# A nanobody against a fungal A/B barrel protein

Nonpolar side chains gain from being buried, while charged ones resist losing their water unless a partner replaces it. This site on the stress-response A/B barrel domain-containing protein from Pleurotus ostreatus set both kinds side by side, so a nanobody had to accommodate a hydrophobic patch and the lysines at its edge. Every structure and change in binding described here was predicted by computation, not measured.

Target sequence: MTYIHFALSKFKPEVDAAAKDAIFQKAGELVKQLDVPGLIRVHAGPPADPTYAGGYEFALTAEFEDIRGFQAYLPHPAHIKLLKLTKGLTIPSSLISYQIDTSKKVAAKL

Starting nanobody: EVQLVESGGGLVQAGGSLRLSCAASGSTLNTFEMGWYRQAPGKQRVVVASITRDGDTDYSNSVKGRFTISRDNAKNTVYLQMNSLKPEDTAVYYCWLEDLLGREYWGQGTQVTVSS

A model of the two together, with the target as the first chain:
Amino acid sequence: MTYIHFALSKFKPEVDAAAKDAIFQKAGELVKQLDVPGLIRVHAGPPADPTYAGGYEFALTAEFEDIRGFQAYLPHPAHIKLLKLTKGLTIPSSLISYQIDTSKKVAAKL
Amino acid sequence: EVQLVESGGGLVQAGGSLRLSCAASGSTLNTFEMGWYRQAPGKQRVVVASITRDGDTDYSNSVKGRFTISRDNAKNTVYLQMNSLKPEDTAVYYCWLEDLLGREYWGQGTQVTVSS
Repeated sequence: MTYIHFALSKFKPEVDAAAKDAIFQKAGELVKQLDVPGLIRVHAGPPADPTYAGGYEFALTAEFEDIRGFQAYLPHPAHIKLLKLTKGLTIPSSLISYQIDTSKKVAAKL
Repeated sequence: EVQLVESGGGLVQAGGSLRLSCAASGSTLNTFEMGWYRQAPGKQRVVVASITRDGDTDYSNSVKGRFTISRDNAKNTVYLQMNSLKPEDTAVYYCWLEDLLGREYWGQGTQVTVSS
């Protein structure tokens, strides 16, 4: 059973491609610094195919053994640095923060 | 969930000083950043100053050297010391907070009026 976090955002129109590429490279370095107990995997970067990305340009996903890993992730220094990395460069109203708790079963239809 | 209460606004002559305070209450353990925005009549709301949970500050160019943001972590309060005030600083000043999940919270605003 796992707890899966997604964060997606759009860059402001004034952010150019070189700035975006630098952000993606640094985000890749920062996610490697997440030494959170129970972290199974983490990835951050641009969409592989922007066709269905809805204009979203940056995503992070992190999978934890349970919610306690997610709770430890939030204040972790590498997460704080990720927030600083994109500060002022993303559209705040575009942010999607979404969690799936796979320990909760979906009721079957009769 | 988070409530922000501003204080310290008012009327002051050019060259004077004011100190704004913003107290955060509720679920403040997940605070990433707090700060101040301002909105002059007929203008867009713009950032003035901000401070992150680990103490990094940021200032707009128009206020650098005149304004100082600080925080008291024990009281969950952020302050804006405004010195050498100019008529162009006249605005409604809003306290702002962003949490670690990217949610934003806004205060009610406090009027600052700088007379020439």

Numbering runs sequentially along each chain, without an antibody scheme. Target residues are labelled as such, and all others belong to the nanobody. Each round was compared with the incumbent, the best design so far, which carried forward unless replaced.

## The CDR2 and CDR3 contacts

Round 1 tried D56E/E104D and was predicted to bind worse than the starting design. In CDR2, the longer E56 kept the salt bridge that D56 had made with target K84. In CDR3, E104 had rested against target P92, but D104 found no steady partner. Shortening that side chain may have been the cost, though the substitutions were not separated.

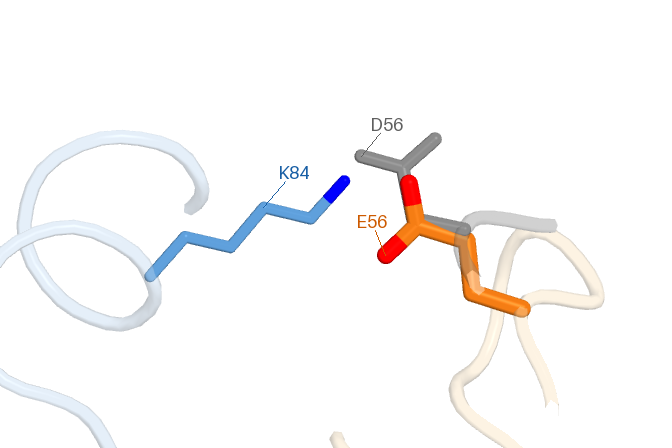
D56E beside target K84, with the old side chain gray, the new one orange and the target blue. Each close-up shows one of several predicted models, with close polar atoms joined by dashes; the discussion ignores those that don't recur across predictions.

With S50Y/L100F in round 2, predicted binding was worse. Y50 lay against target K87, which S50 had only grazed, and F100 extended the leucine's contacts with target L74 and P75 to H79, I80 and L83. However, D58 lost its salt bridge to target K87, F32 left target K84, and R53 left target I80. The added bulk may have displaced neighbouring contacts.

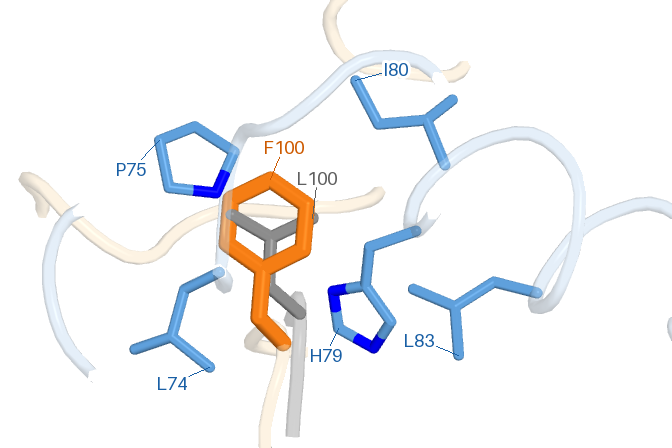
L100F with target L74, P75, H79, I80 and L83.

Round 3, D58W/L101V, was predicted to bind worse. Tryptophan gave up the D58 bridge to target K87 without a steady replacement, and the shorter valine kept target L74 but lost F70. E98 gained a bridge to target K87, while E33 stopped packing against it and R53 left target I80. The new charge pair apparently did not cover these losses.

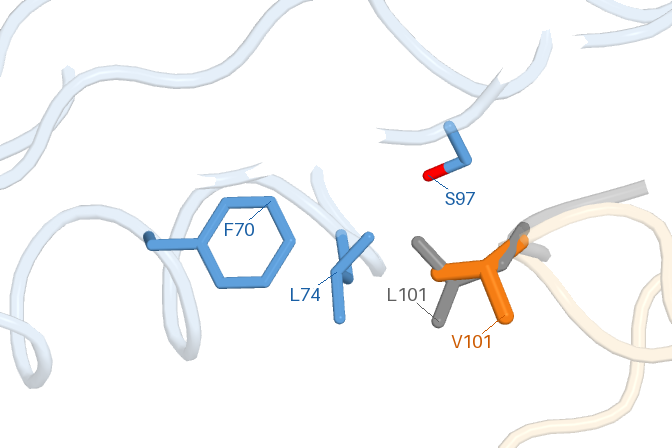
L101V with target F70, L74 and S97.

## CDR2 beside target K84

For R53W/D54W in round 4, the prediction was far worse binding. R53 had lain against target I80 and D54 had paired with target K84, but the variant could not be placed reliably. Adjacent tryptophans plausibly crowded the loop while removing a useful charge.

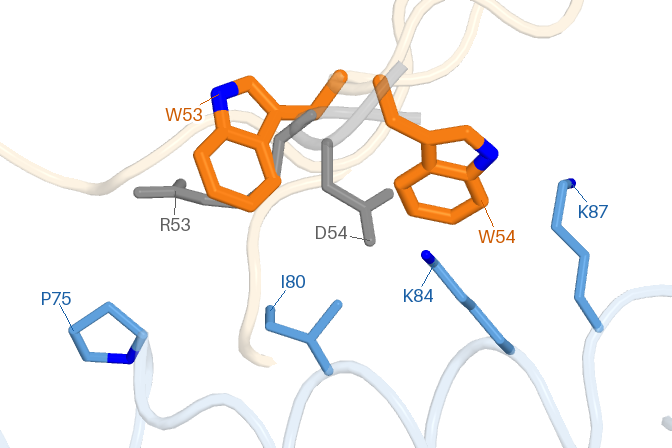
R53W/D54W with target P75, I80, K84 and K87.

Round 5 made D54N/D56R, which was predicted to bind far worse. Both aspartates had bridged to target K84, and no trustworthy arrangement emerged without them. Making one neutral and the other positive probably turned attraction to the lysine into repulsion.

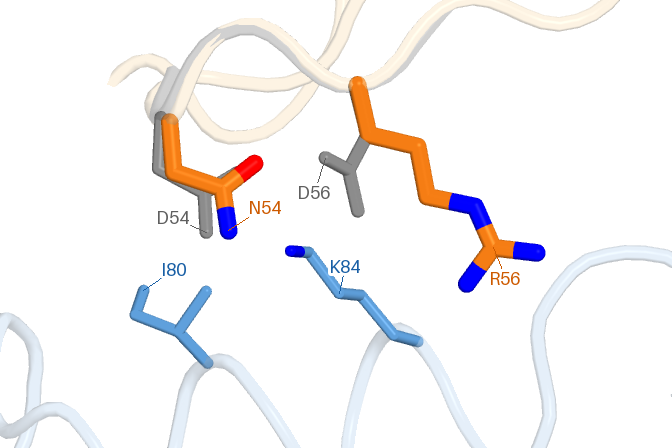
D54N/D56R laid onto the earlier design's pose, with target I80 and K84.

## The nonpolar patch and its rim

F32G/G102W, in round 6, was predicted to bind far worse. F32 in CDR1 had covered target L83 and K84, while G102 in CDR3 had just brushed target L95. The variant's placement was uncertain, so the cause could have been the missing ring, the bulky tryptophan or both.

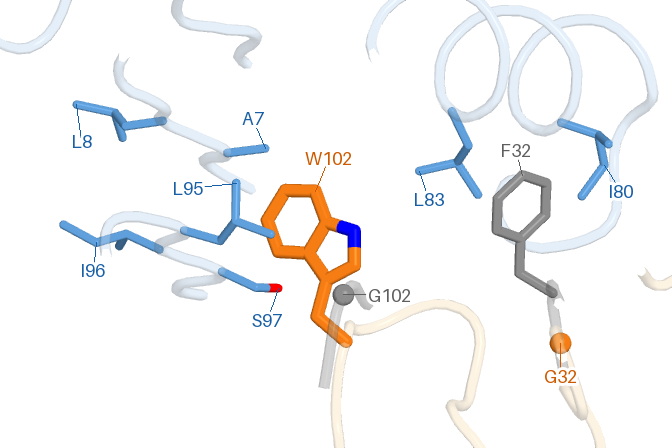
F32G/G102W with target A7, L8, I80, L83, L95, I96 and S97.

Round 7 combined S50Y/L100Y, and predicted binding was far worse. No reliable model showed what replaced the contacts of L100 with target L74 and P75, or the faint one of S50 with target K87. The variant differed from round 2 only by a hydroxyl at position 100, suggesting that this polar group fitted the largely nonpolar patch poorly.

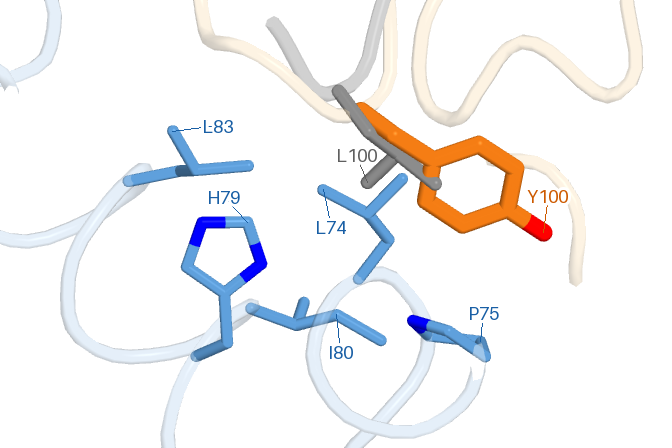
L100Y with target L74, P75, H79, I80 and L83.

In round 8, L100I/L101Y was predicted to bind far worse. The leucines had together covered target F70, L74 and P75, whereas the variant had no dependable binding geometry. Branching near the backbone at 100 or a large, polar-tipped ring at 101 may have spoiled the fit.

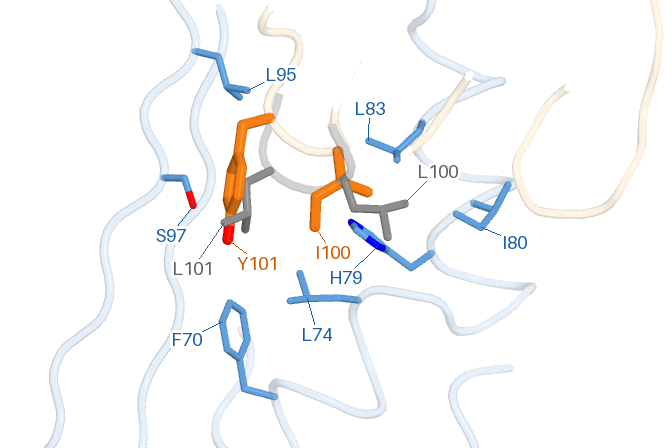
L100I/L101Y with target F70, L74, H79, I80, L83, L95 and S97.

Worse binding was predicted for round 9, S50Y/E104I. Y50 again settled against target K87 and the D58 bridge again disappeared, while I104 only skimmed target P92, where glutamate had packed. Tyrosine may have competed with D58 for the lysine, though it was never tested alone.

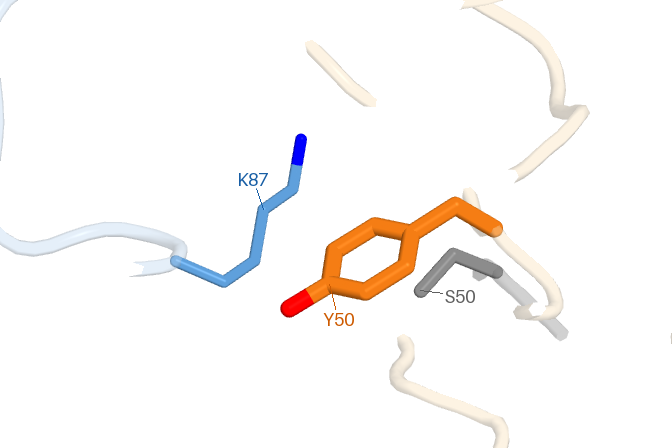
S50Y beside target K87.

Round 10 introduced R53L/L101F and was predicted to bind worse. L53 touched target P75, whereas arginine had touched target I80. F101 kept target F70 and L74 and added S97, and L100 reached target H79, but D58 lost its bridge to target K87. These mixed changes did not clearly explain the result.

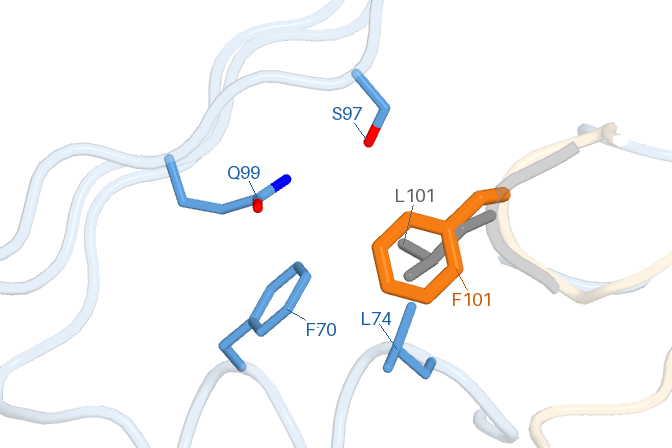
L101F with target F70, L74, S97 and Q99.

With L100F/G102Q in round 11, the nanobody was predicted to bind better, and this became the incumbent. F100 again spread from target L74 and P75 onto H79, I80 and L83, a surface suited to a broad nonpolar ring. Q102 lay against target L83 and L95, where glycine had offered almost nothing, presumably using its methylene groups.

The gain came despite losing the D58 bridge and the packing of E33, both at target K87, so that bridge was evidently dispensable. F100 had made the same contacts in round 2, which suggested that the accompanying substitution mattered.

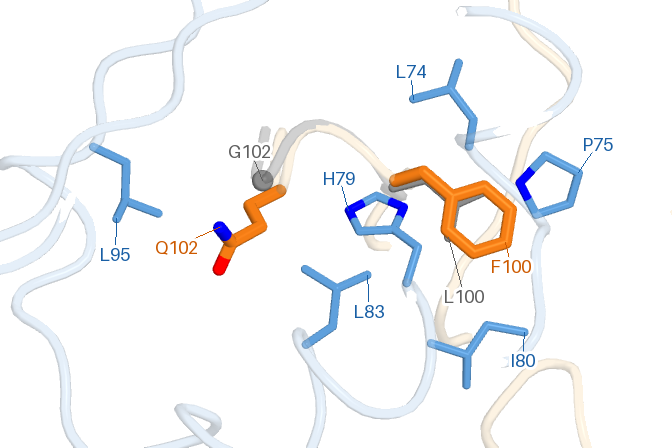
L100F/G102Q with target L74, P75, H79, I80, L83 and L95.

Round 12 applied F32S/L101P to the new incumbent and was predicted to bind far worse. The complex could not be modelled with confidence. Serine removed the ring that had covered target L83 and K84, while proline replaced the leucine near target L74 and may have distorted CDR3.

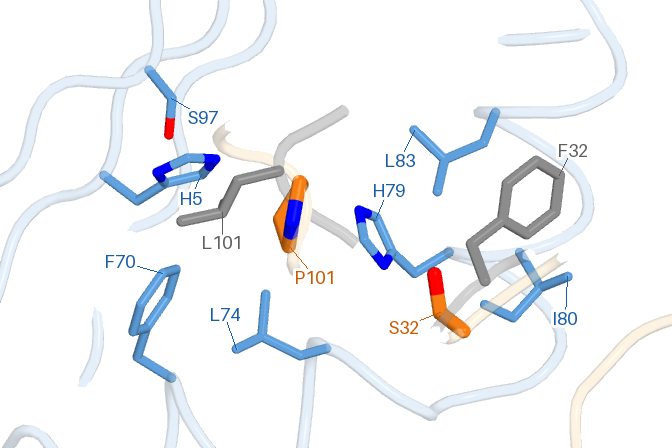
F32S/L101P with target H5, F70, L74, H79, I80, L83 and S97.

## The lysines and the neighbouring helices

Round 13, T52Y/D56E, was predicted to bind better and became the incumbent. In CDR2, Y52 packed against target K84 as threonine had. E56 retained the salt bridge to that lysine but not the aspartate's packing, and L101 eased away from target L74.

The contacts alone did not explain the gain. An aromatic ring may have covered the lysine's hydrocarbon stem more fully, but neither substitution was isolated, and D56E had also appeared in round 1 with the opposite outcome.

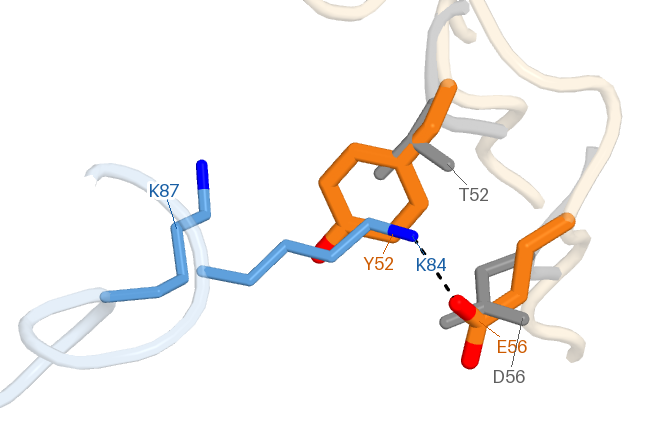
T52Y/D56E with target K84 and K87.

Predicted binding was worse for E33N/F100V in round 14. Neutral N33 in CDR1 scarcely reached target K87, with which E33 had formed a salt bridge. The smaller V100 kept target L74 and L83 but lost P75, H79 and I80. N30 reached target P75 and L101 returned to target L74, apparently without compensating.

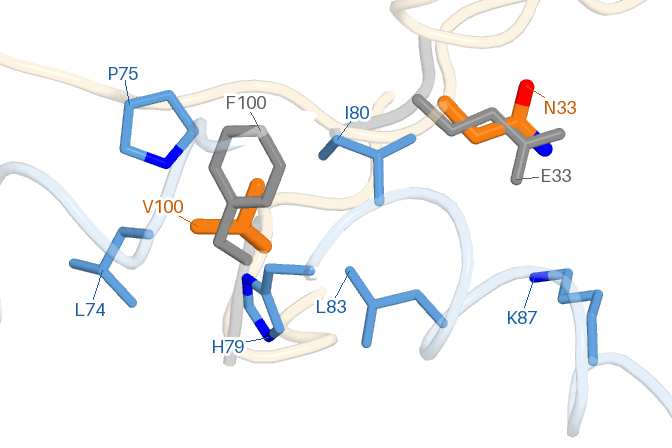
E33N/F100V with target L74, P75, H79, I80, L83 and K87.

Round 15 tested F100H/L101D, predicted to bind far worse. Of the phenylalanine's partners, histidine retained only target L74 and L83. D101 lay against target L95, whereas leucine had lightly touched target H5, F70, L74, S97 and Q99. Q102 lost target L83, while N30, R53 and D54 picked up target L74, P75 and I80, respectively. The interface seemed to have shifted, perhaps because a polar ring and a carboxylate were costly to bury.

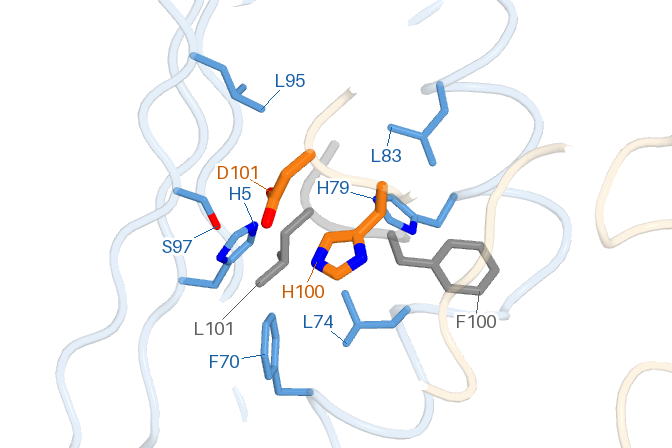
F100H/L101D with target H5, F70, L74, H79, L83, L95 and S97.

For L29F/F32H in round 16, binding was predicted to be far worse. Position 29 in CDR1 had no steady target contact before or after. H32 kept only target L83, where F32 had also covered I80 and K84, and F100 lost target H79 and L83. The phenylalanines may have supported each other's placement, although F29 could also have altered the loop.

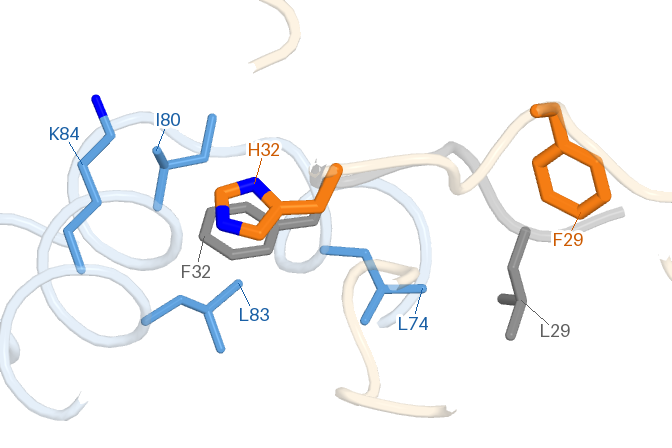
L29F/F32H with target L74, I80, L83 and K84.

Round 17 made D54E/E98D and was predicted to bind far worse, although both charges were conserved. E54 still bridged to target K84, and L101 regained target L74. In CDR3, however, D98 lost the bridge that E98 had made to target K87. The shorter side chain probably fell out of reach, though the longer one at 54 may also have contributed.

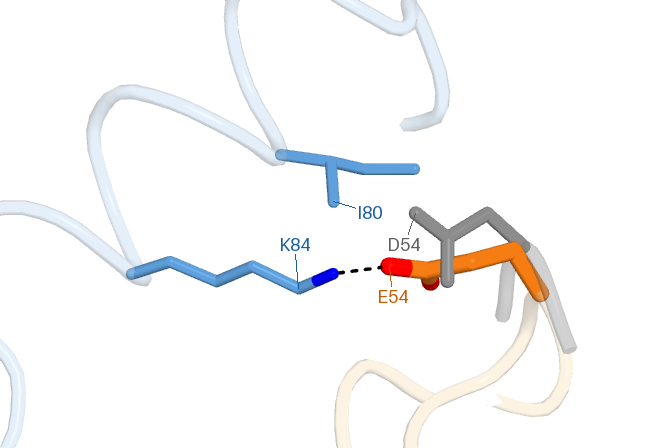
D54E with target I80 and K84.

## The interface as a whole

The best design overall came from round 13 and carried T52Y/D56E/L100F/G102Q. It was predicted to bind better than the start, with moderate confidence in its interface.

Final nanobody: EVQLVESGGGLVQAGGSLRLSCAASGSTLNTFEMGWYRQAPGKQRVVVASIYRDGETDYSNSVKGRFTISRDNAKNTVYLQMNSLKPEDTAVYYCWLEDFLQREYWGQGTQVTVSS

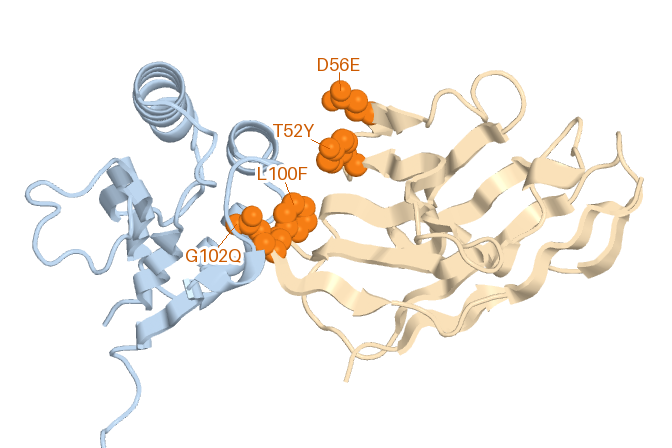
The final complex, with the target pale blue, the nanobody pale orange and side chains that differ from the start as orange spheres.

The predictions favored phenylalanine at 32 and 100, covering the target's helical surface from L74 to K84, with Q102 against target L83 and L95 and leucine retained at 101. They also favored acidic partners for the lysines: D54 and E56 for target K84, with Y52 packed alongside, and E33 and E98 for target K87.

They disfavored designs with smaller or more polar side chains at 32 and 100, proline or charge at 101, tyrosine at 50, or tryptophans at 53 and 54. Removing the acids facing target K84 or shortening E98 also accompanied worse predicted binding. Because substitutions came in pairs, these preferences rest on combinations more firmly than on any single residue.